Substitutions in an antibody Fv designed against a ComEA family protein

The target was a ComEA family DNA-binding protein from Moraxellaceae.

Target sequence: MPAQAQVCTPTLTPEQAFLAVTNLTGTNGGSTKSSANDLANLPKVININTASEAELTQLDGIGAKKAQQIILYRQMIAPFATADDLANVKGIGKATVDKNRHRITTQ

Starting Fv, numbered sequentially along each chain: VH: QVQLVQSGAEVKKPGASVKVSCKGSGYSFIFNSIHWVRQAPGQRLEWIGEIDSFDGETKYNQKFKGRVTLTVDISASTAYMELSSLRSEDTAVYYCARDPPVGHHDGMIWGQGTLVTVSS VL: DVVMTQSPLSLPVTPGEPASISCRSSQSLLDDDGDTDLNWYLQKPGQSPQLLIYGVSDRASGVPDRFSGSGSGTDFTLKISRVEAEDVGVYYCMQNSLSPTTFGQGTKVEIK

Folding the sequences together gives this model.
Amino acid sequence: MPAQAQVCTPTLTPEQAFLAVTNLTGTNGGSTKSSANDLANLPKVININTASEAELTQLDGIGAKKAQQIILYRQMIAPFATADDLANVKGIGKATVDKNRHRITTQ
Amino acid sequence: QVQLVQSGAEVKKPGASVKVSCKGSGYSFIFNSIHWVRQAPGQRLEWIGEIDSFDGETKYNQKFKGRVTLTVDISASTAYMELSSLRSEDTAVYYCARDPPVGHHDGMIWGQGTLVTVSS
Amino acid sequence: DVVMTQSPLSLPVTPGEPASISCRSSQSLLDDDGDTDLNWYLQKPGQSPQLLIYGVSDRASGVPDRFSGSGSGTDFTLKISRVEAEDVGVYYCMQNSLSPTTFGQGTKVEIK
Repeated sequence: MPAQAQVCTPTLTPEQAFLAVTNLTGTNGGSTKSSANDLANLPKVININTASEAELTQLDGIGAKKAQQIILYRQMIAPFATADDLANVKGIGKATVDKNRHRITTQ
Repeated sequence: QVQLVQSGAEVKKPGASVKVSCKGSGYSFIFNSIHWVRQAPGQRLEWIGEIDSFDGETKYNQKFKGRVTLTVDISASTAYMELSSLRSEDTAVYYCARDPPVGHHDGMIWGQGTLVTVSS
Repeated sequence: DVVMTQSPLSLPVTPGEPASISCRSSQSLLDDDGDTDLNWYLQKPGQSPQLLIYGVSDRASGVPDRFSGSGSGTDFTLKISRVEAEDVGVYYCMQNSLSPTTFGQGTKVEIK
């Protein structure tokens, strides 16, 4: 049987390398960091090109998985030029972008 | 350009298994989900399941749960659908389709289809 | 599972005339985020399905403006303002708002 094993080789595809790195960094972050922001009780403008996973999950409809996908997208594909570009991330639709538009920036 | 190329037609006997491959090119595989859909002769499209290339999460049509397994090989940019315990009513064209994440809001791009014939 | 019901199942048309296809879901396709993932596909004879409309009303790249989609909640419509001979085939609605993904039965459009 053909092995699915690139397990013995150090050569990963760029996608495999990025996935391995992001899986190591992305698994623990979200919920414990959000509590610091609850004290403000004010909308924060969130820069979707620099925000942490914890900051991104403060957006309506954005959970840990979507936040991780936003980060991976901006690192591997392109920074977001507009708020509308968030819809390039799987699972984020036009309504989700519209709900958050007033508190998103790309700069 | 984005392409999904599926493995060739197969003829199987009842009780056997079939594994259909779907190789993607022209895009970053890990940002997509791959859907599997079949169409028996003269019948409507029937969704089989979906696998998310980002985390391997699968969703299955309950009609097929227990007989179908979806997998991905990220290094080969290839998705697989394996259907076991084949019956004559499983004769169909099997399609893979991917949702594009990047720069397009155009829905699925479909493979060419793979005819699986189950005959005694 | 969400049941998608198309009407009519067969639609003979005369070229140049309008056509309209209804798709009804057994439960609302409006998700918690306010999005609706309802798509329309055309499968021409001998071909793979091709996307016409995504997100209820947005035309896919390269789709002529004679195709339009509308609707909300449980009721959706695909309209062809002037049917052309190349528009024959089976039209499907598909929802991907709720798991599992489900398709309508298909509407066969053919020249009368």

Every structure and every effect on binding described here was computed, not measured.

The first variant combined heavy-chain S28R with light-chain G34W. Ser28, in CDR-H1, had grazed target Ile77, and Gly34, in CDR-L1, had grazed target Ala95. The pair made a poorer predicted binder, so the starting design remained the parent. The variant could not be placed reliably on the target. Either bulky side chain may have crowded the interface, but their effects could not be separated.

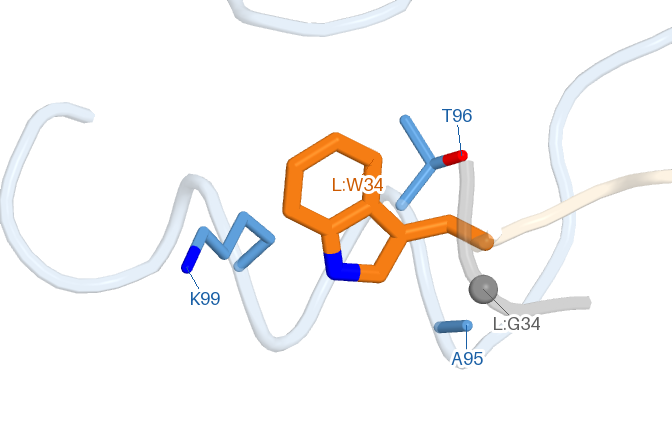
Light-chain G34W near target Ala95, Thr96 and Lys99, with the old residue in gray, the new one in orange and the target's residues in blue. Each close-up shows one of several predicted models, with close polar atoms joined by dashes; the discussion ignores those that don't recur across predictions.

Next came heavy-chain F31L and G103Y. Phe31, in CDR-H1, had rested against a hydrophobic helical patch formed by target Leu72, Tyr73, Met76 and Ile77, while Gly103, in CDR-H3, had just reached target Asn88. This variant came out ahead in the prediction and became the parent. Leu31 kept all of the patch except Met76, Tyr103 lay against target Asp84, Ala87 and Lys94, and neighboring heavy-chain Val102 met target Ala87. The added CDR-H3 packing plausibly helped, although leucine may also have fitted better.

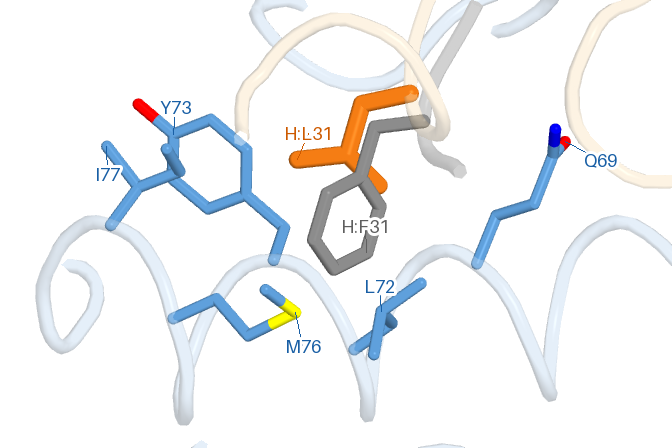
Heavy-chain F31L beside target Leu72, Tyr73, Met76 and Ile77.

Heavy-chain N32Y, V102R and H105G were then tried with light-chain L98F. In CDR-H3, Val102 had contacted target Ala87 and Lys94, and His105 had brushed target Tyr73 and Asn88. Asn32 in CDR-H1 and Leu98 in CDR-L3 had no lasting target contact. Together the substitutions were predicted to stabilize the complex, and all four were kept. Arg102 stayed against Ala87 and made a backbone hydrogen bond with Asn88, Tyr32 grazed target Lys90, and Gly105 and Phe98 had no steady partner. Heavy-chain Asp52 took over from Asp99 in a salt bridge with Lys90, and heavy-chain His104 hydrogen-bonded to target Asp85. This rearranged polar network may explain the gain, but no single substitution could be credited.

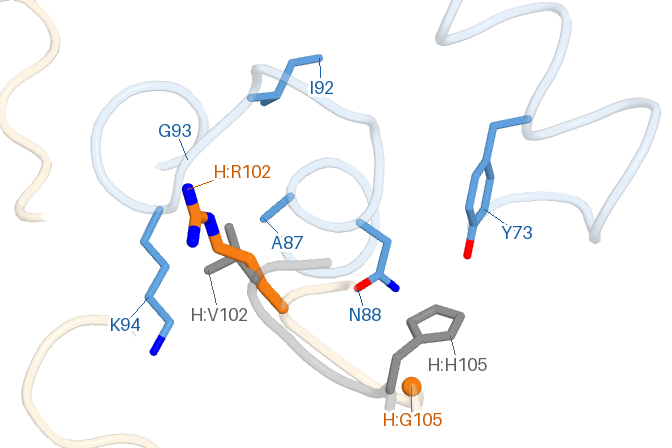
Heavy-chain V102R and H105G with target Tyr73, Ala87, Asn88 and Lys94.

Light-chain D33E lengthened a CDR-L1 side chain that had formed a salt bridge with target Lys66. Predicted binding was about the same, and the parent stood. Glu33 kept the bridge and hydrogen-bonded to target Thr96. Elsewhere, heavy-chain Ile74 met target Pro14, while heavy-chain His104 lost its bond to target Asp85. Either acid apparently served Lys66 adequately.

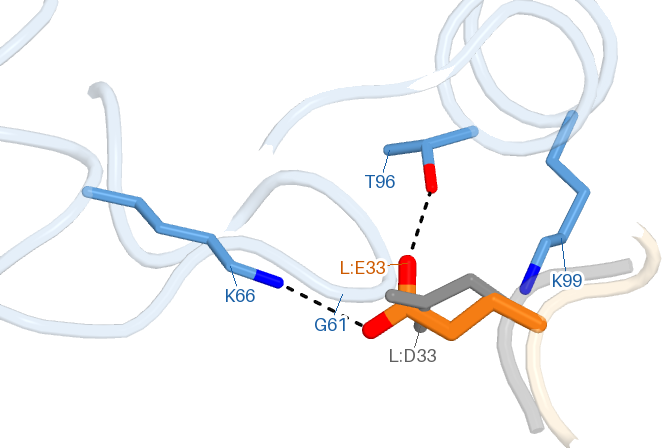
Light-chain D33E near target Lys66, Thr96 and Lys99, with the parent laid onto the new pose.

Heavy-chain P100E replaced a CDR-H3 proline that had no persistent contact with the target. The variant came out level in the prediction and was set aside. Glu100 found no partner either, though the binder shifted, separating heavy-chain His104 from target Asp85 and light-chain Asp58 from target Lys94. The contacts did not explain why those losses were tolerated.

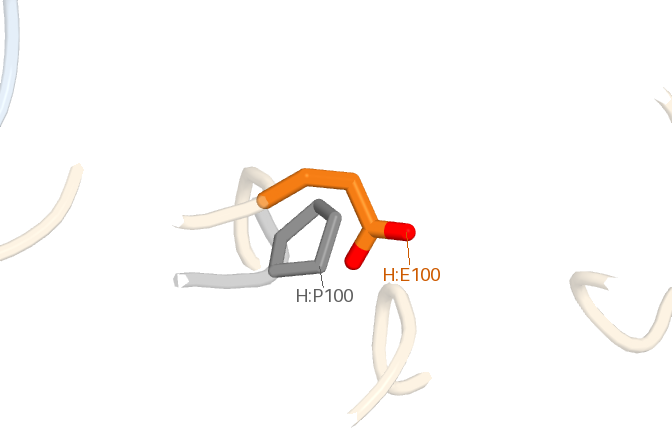
Heavy-chain P100E, with no target residue near enough to be drawn.

Heavy-chain R102Y was paired with light-chain D33S. Arg102 had engaged target Ala87 and Asn88, and Asp33 had bridged to target Lys66. The variant was predicted to bind more weakly and was dropped. In a shifted pose, Tyr102 lay against target Gly93, and Ser33 only skimmed target Ala95, Thr96 and Lys99. Hydrogen bonds from heavy-chain His104 to target Asp85 and from light-chain Asp35 to the backbone of target Lys94 also disappeared. Removing an acid from this lysine-rich surface was a likely cost, though the tyrosine may have contributed.

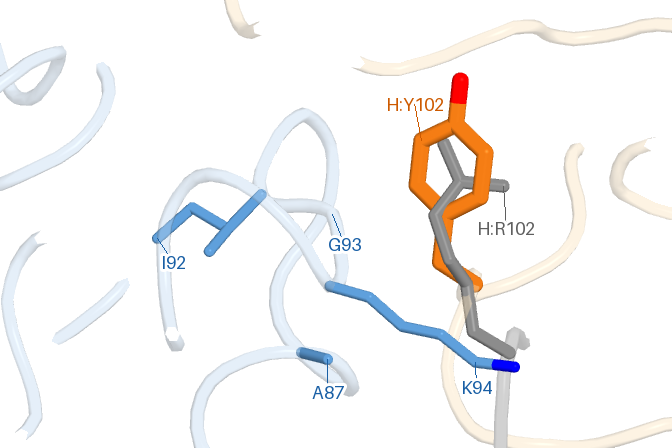
Heavy-chain R102Y near target Ala87, Gly93 and Lys94, with the parent laid onto the new pose.

Light-chain G34D put an acid in place of the glycine that grazed target Ala95. It came out behind in the prediction, so glycine stayed. Asp34 formed a salt bridge with target Lys99, but adjacent light-chain Asp35 lost its packing on Ala95. Together with the earlier tryptophan variant, this suggested that the loop needed glycine's small size or backbone freedom more than another charge pair.

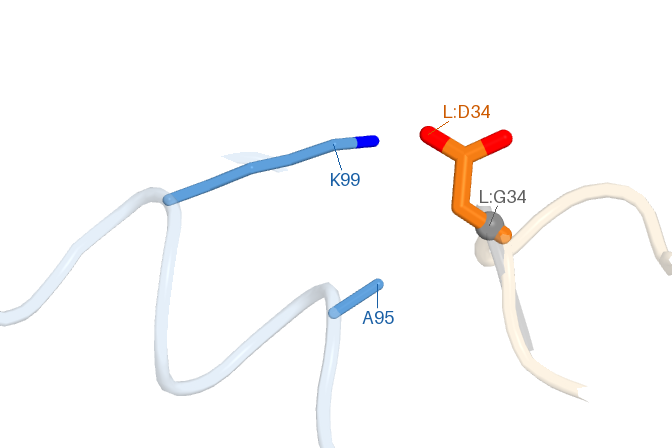
Light-chain G34D beside target Ala95 and Lys99.

Another variant carried heavy-chain Y103E and light-chain D32S. Tyr103 had covered target Asp84, Ala87 and Lys94 and made a backbone hydrogen bond with target Asn88, while Asp32, in CDR-L1, had brushed target Lys99. Predicted binding hardly changed, and neither was kept. Glu103 retained the Ala87 contact and the backbone bond, whereas Ser32 had no steady partner. Heavy-chain His104 traded its bond to target Asp85 for a backbone bond with Asn88. Backbone bonds can survive a change of side chain, which may explain the tolerance.

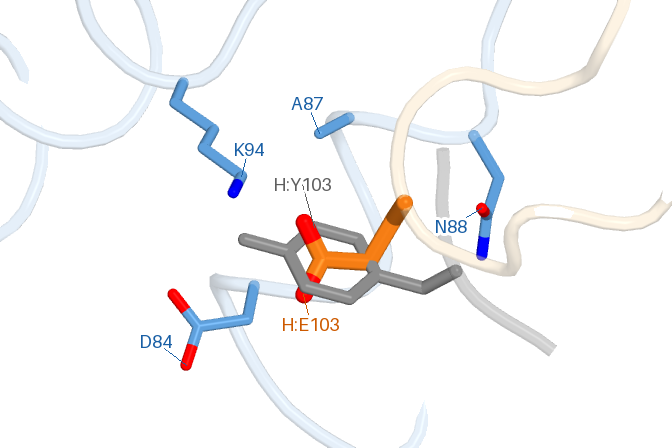
Heavy-chain Y103E with target Asp84, Ala87, Asn88 and Lys94.

Heavy-chain M108G removed a CDR-H3 side chain that had made no lasting contact with the target. The result was a better predicted binder and the new parent. Gly108 did not engage the target either. Heavy-chain Ile30 gained packing on target Leu72, and heavy-chain His104 lost its bond to target Asp85. These contacts offered no clear explanation, though an indirect effect on loop shape was possible.

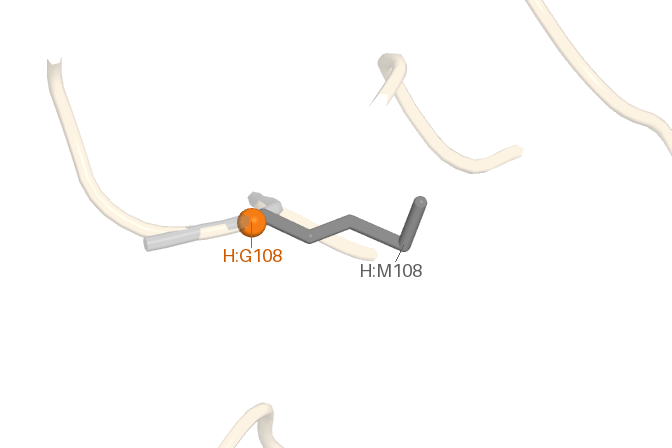
Heavy-chain M108G, with no target residue close enough to appear.

Heavy-chain I30L and D99S followed. Ile30, in CDR-H1, had leaned on target Leu72 and Met76, while Asp99, in CDR-H3, no longer had a steady target partner. The pair was predicted neither to stabilize nor to destabilize the complex appreciably, and the parent was retained. Leu30 contacted only Leu72, and Ser99 stayed unengaged. Contact with Met76 from position 30 therefore seemed dispensable.

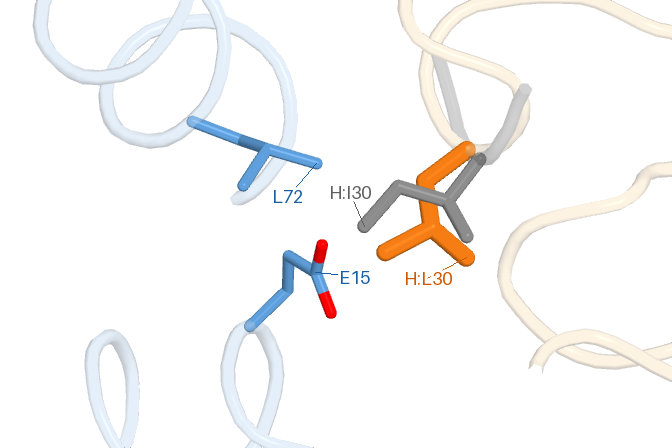
Heavy-chain I30L near target Glu15 and Leu72, with the parent laid onto the new pose.

Heavy-chain L31D exchanged the leucine lying against target Leu72, Tyr73 and Ile77 for an acid of similar size. This was a far poorer predicted binder and was discarded. No dependable pose emerged. Burying a carboxylate strips away its water, and this nonpolar patch, which had accepted both phenylalanine and leucine, probably offered nothing in return.

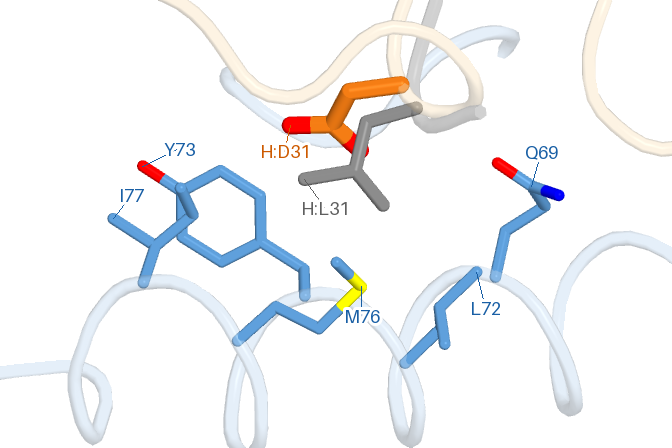
Heavy-chain L31D near target Leu72, Tyr73 and Ile77, with the variant laid onto the parent's pose.

Heavy-chain S28M replaced the serine that now lightly touched target Met76 and Ile77. The prediction put it about even with the parent, which stayed. Met28 settled against both residues, heavy-chain Ser33 hydrogen-bonded to target Lys90, and heavy-chain Phe54 reached target Lys65, but heavy-chain Ile30 lost Met76. The cost of ordering a long, flexible side chain may have offset the new contacts.

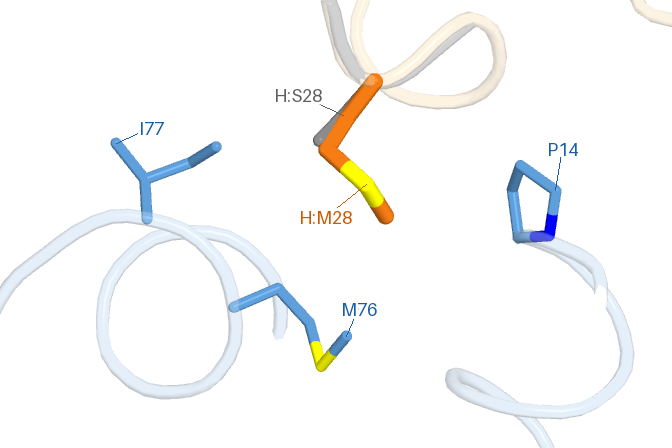
Heavy-chain S28M near target Pro14, Met76 and Ile77, with the parent laid onto the new pose.

Light-chain D35N turned a CDR-L1 acid into its amide. Asp35 had sat against target Gly93 and Ala95 and hydrogen-bonded to the backbone of target Lys94 and Ala95. The substitution was predicted to destabilize the complex and was not kept. Asn35 made the same contacts, which pointed to the lost charge. Lys94 and Ala95 lay at the start of a helix, where exposed backbone NH groups generally favor a carboxylate.

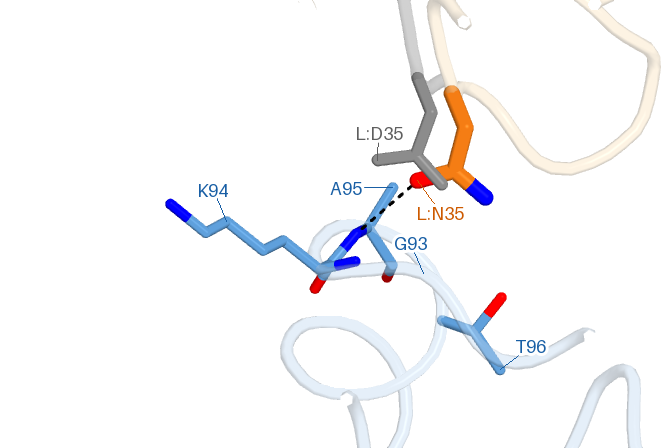
Light-chain D35N with target Gly93, Lys94, Ala95 and Thr96.

Heavy-chain S28V again changed the serine at the edge of target Met76 and Ile77. This variant was predicted to bind more tightly and became the parent. Val28 nestled against both residues. In the heavy chain, Ile30 exchanged target Met76 for Ala17, Ile74 met target Pro14, and Tyr103 hydrogen-bonded to target Asp84. Since methionine had reached the same pair without benefit, valine's compact, less flexible shape or the accompanying adjustments probably mattered more than hydrophobicity alone.

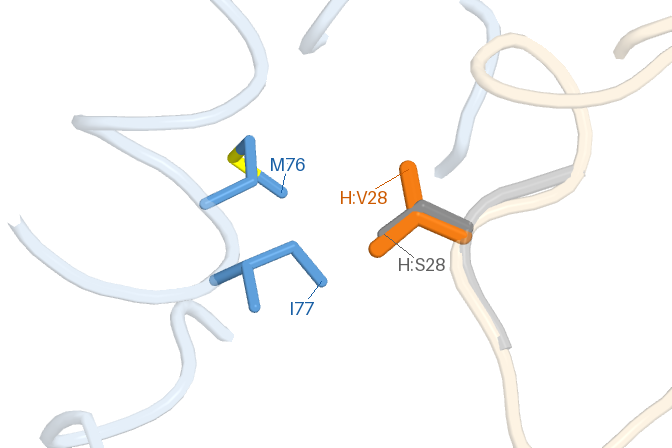
Heavy-chain S28V beside target Met76 and Ile77, with the parent laid onto the new pose.

Heavy-chain S53P and Y103K were introduced together. Ser53, in CDR-H2, had lacked a steady target contact, while Tyr103 had covered target Asp84, Ala87 and Lys94 and hydrogen-bonded to Asp84. The pair came out ahead in the prediction and was carried forward. Pro53 grazed target Lys90, and Lys103 lay along target Asp84, Ala87 and Asn88. Heavy-chain Ile30 gained a backbone hydrogen bond with Lys90, while the contacts with target Ala17 and Pro14 vanished. Proline may have stiffened its loop, and lysine may have suited the nearby acid, although no salt bridge appeared and neither substitution was tested alone.

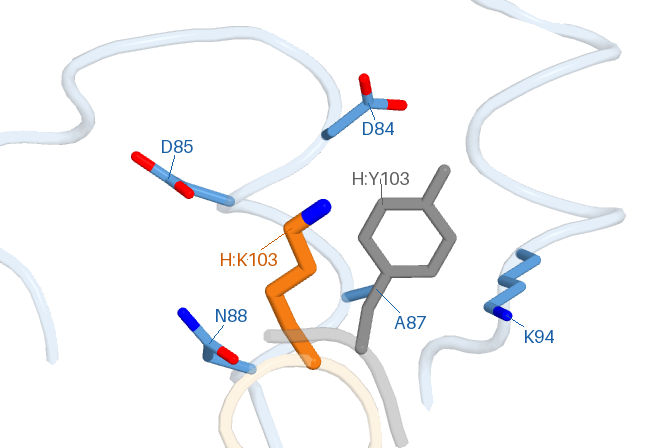
Heavy-chain Y103K with target Asp84, Asp85, Ala87, Asn88 and Lys94.

Heavy-chain D52E and D55Y altered two CDR-H2 acids. Both had formed salt bridges with target Lys65, and Asp52 had also bridged to target Lys90. Predicted binding was essentially unchanged, and the parent stayed. Glu52 kept only the Lys90 bridge, while Tyr55 lay against Lys65 and hydrogen-bonded to target Gln68. Heavy-chain Phe54 lost its packing on target Lys65, Gln68 and Gln69. The tyrosine's contacts may have roughly repaid these losses.

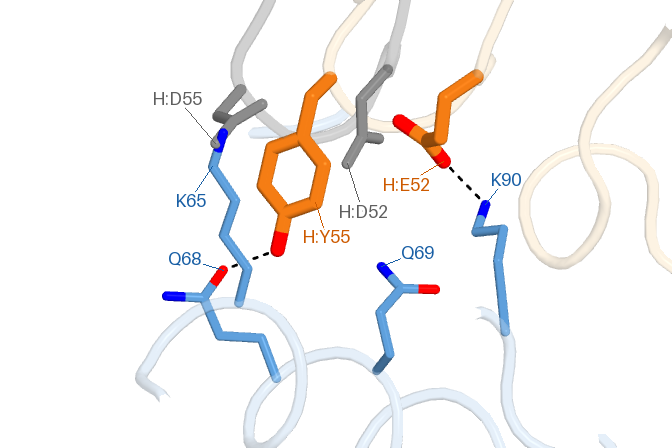
Heavy-chain D52E and D55Y with target Lys65, Gln68, Gln69 and Lys90.

The best design overall carried heavy-chain S28V, F31L, N32Y, S53P, V102R, G103K, H105G and M108G, plus light-chain L98F. It was a far better predicted binder than the starting Fv, and its interface was modelled with confidence.

Final sequence: VH: QVQLVQSGAEVKKPGASVKVSCKGSGYVFILYSIHWVRQAPGQRLEWIGEIDPFDGETKYNQKFKGRVTLTVDISASTAYMELSSLRSEDTAVYYCARDPPRKHGDGGIWGQGTLVTVSS VL: DVVMTQSPLSLPVTPGEPASISCRSSQSLLDDDGDTDLNWYLQKPGQSPQLLIYGVSDRASGVPDRFSGSGSGTDFTLKISRVEAEDVGVYYCMQNSFSPTTFGQGTKVEIK

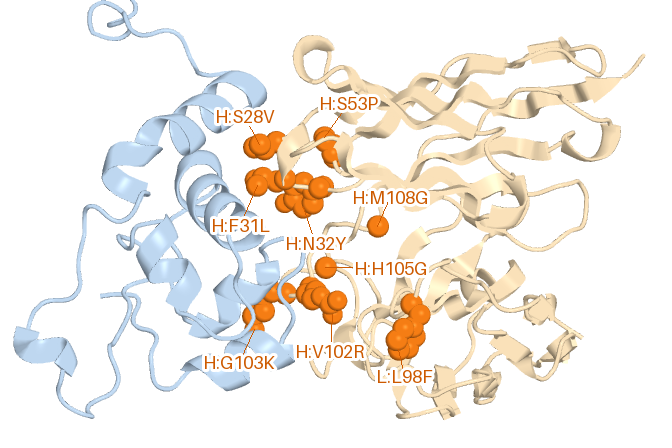
The whole final complex, with the target in pale blue, the binder in pale orange and side chains that differ from the start as orange spheres.

Against target Leu72, Tyr73, Met76 and Ile77, the predictions favored nonpolar heavy-chain residues: a compact valine at 28, isoleucine or leucine at 30 and leucine at 31, with Phe54 covering the adjoining surface. Around the target's lysines they favored acids. Heavy-chain Asp52, Asp55 and Glu57 surrounded Lys65, with some room for exchange, Asp52 also held Lys90, and light-chain Asp58 paired with Lys94. In the light chain, they also favored an acid at 33, glycine at 34 and aspartate at 35 against the backbone of target Lys94 and Ala95. Heavy-chain Arg102, Lys103 and His104 covered target Asp84, Ala87, Asn88 and Gly93, with position 103 accepting varied side chains, and glycine was preferred to methionine at 108, outside the contact surface.

The predictions disfavored an acid at heavy-chain 31 most strongly. They also argued against replacing light-chain Gly34 with a larger residue, neutralizing light-chain Asp35, or giving up light-chain Asp33 and heavy-chain Arg102 together.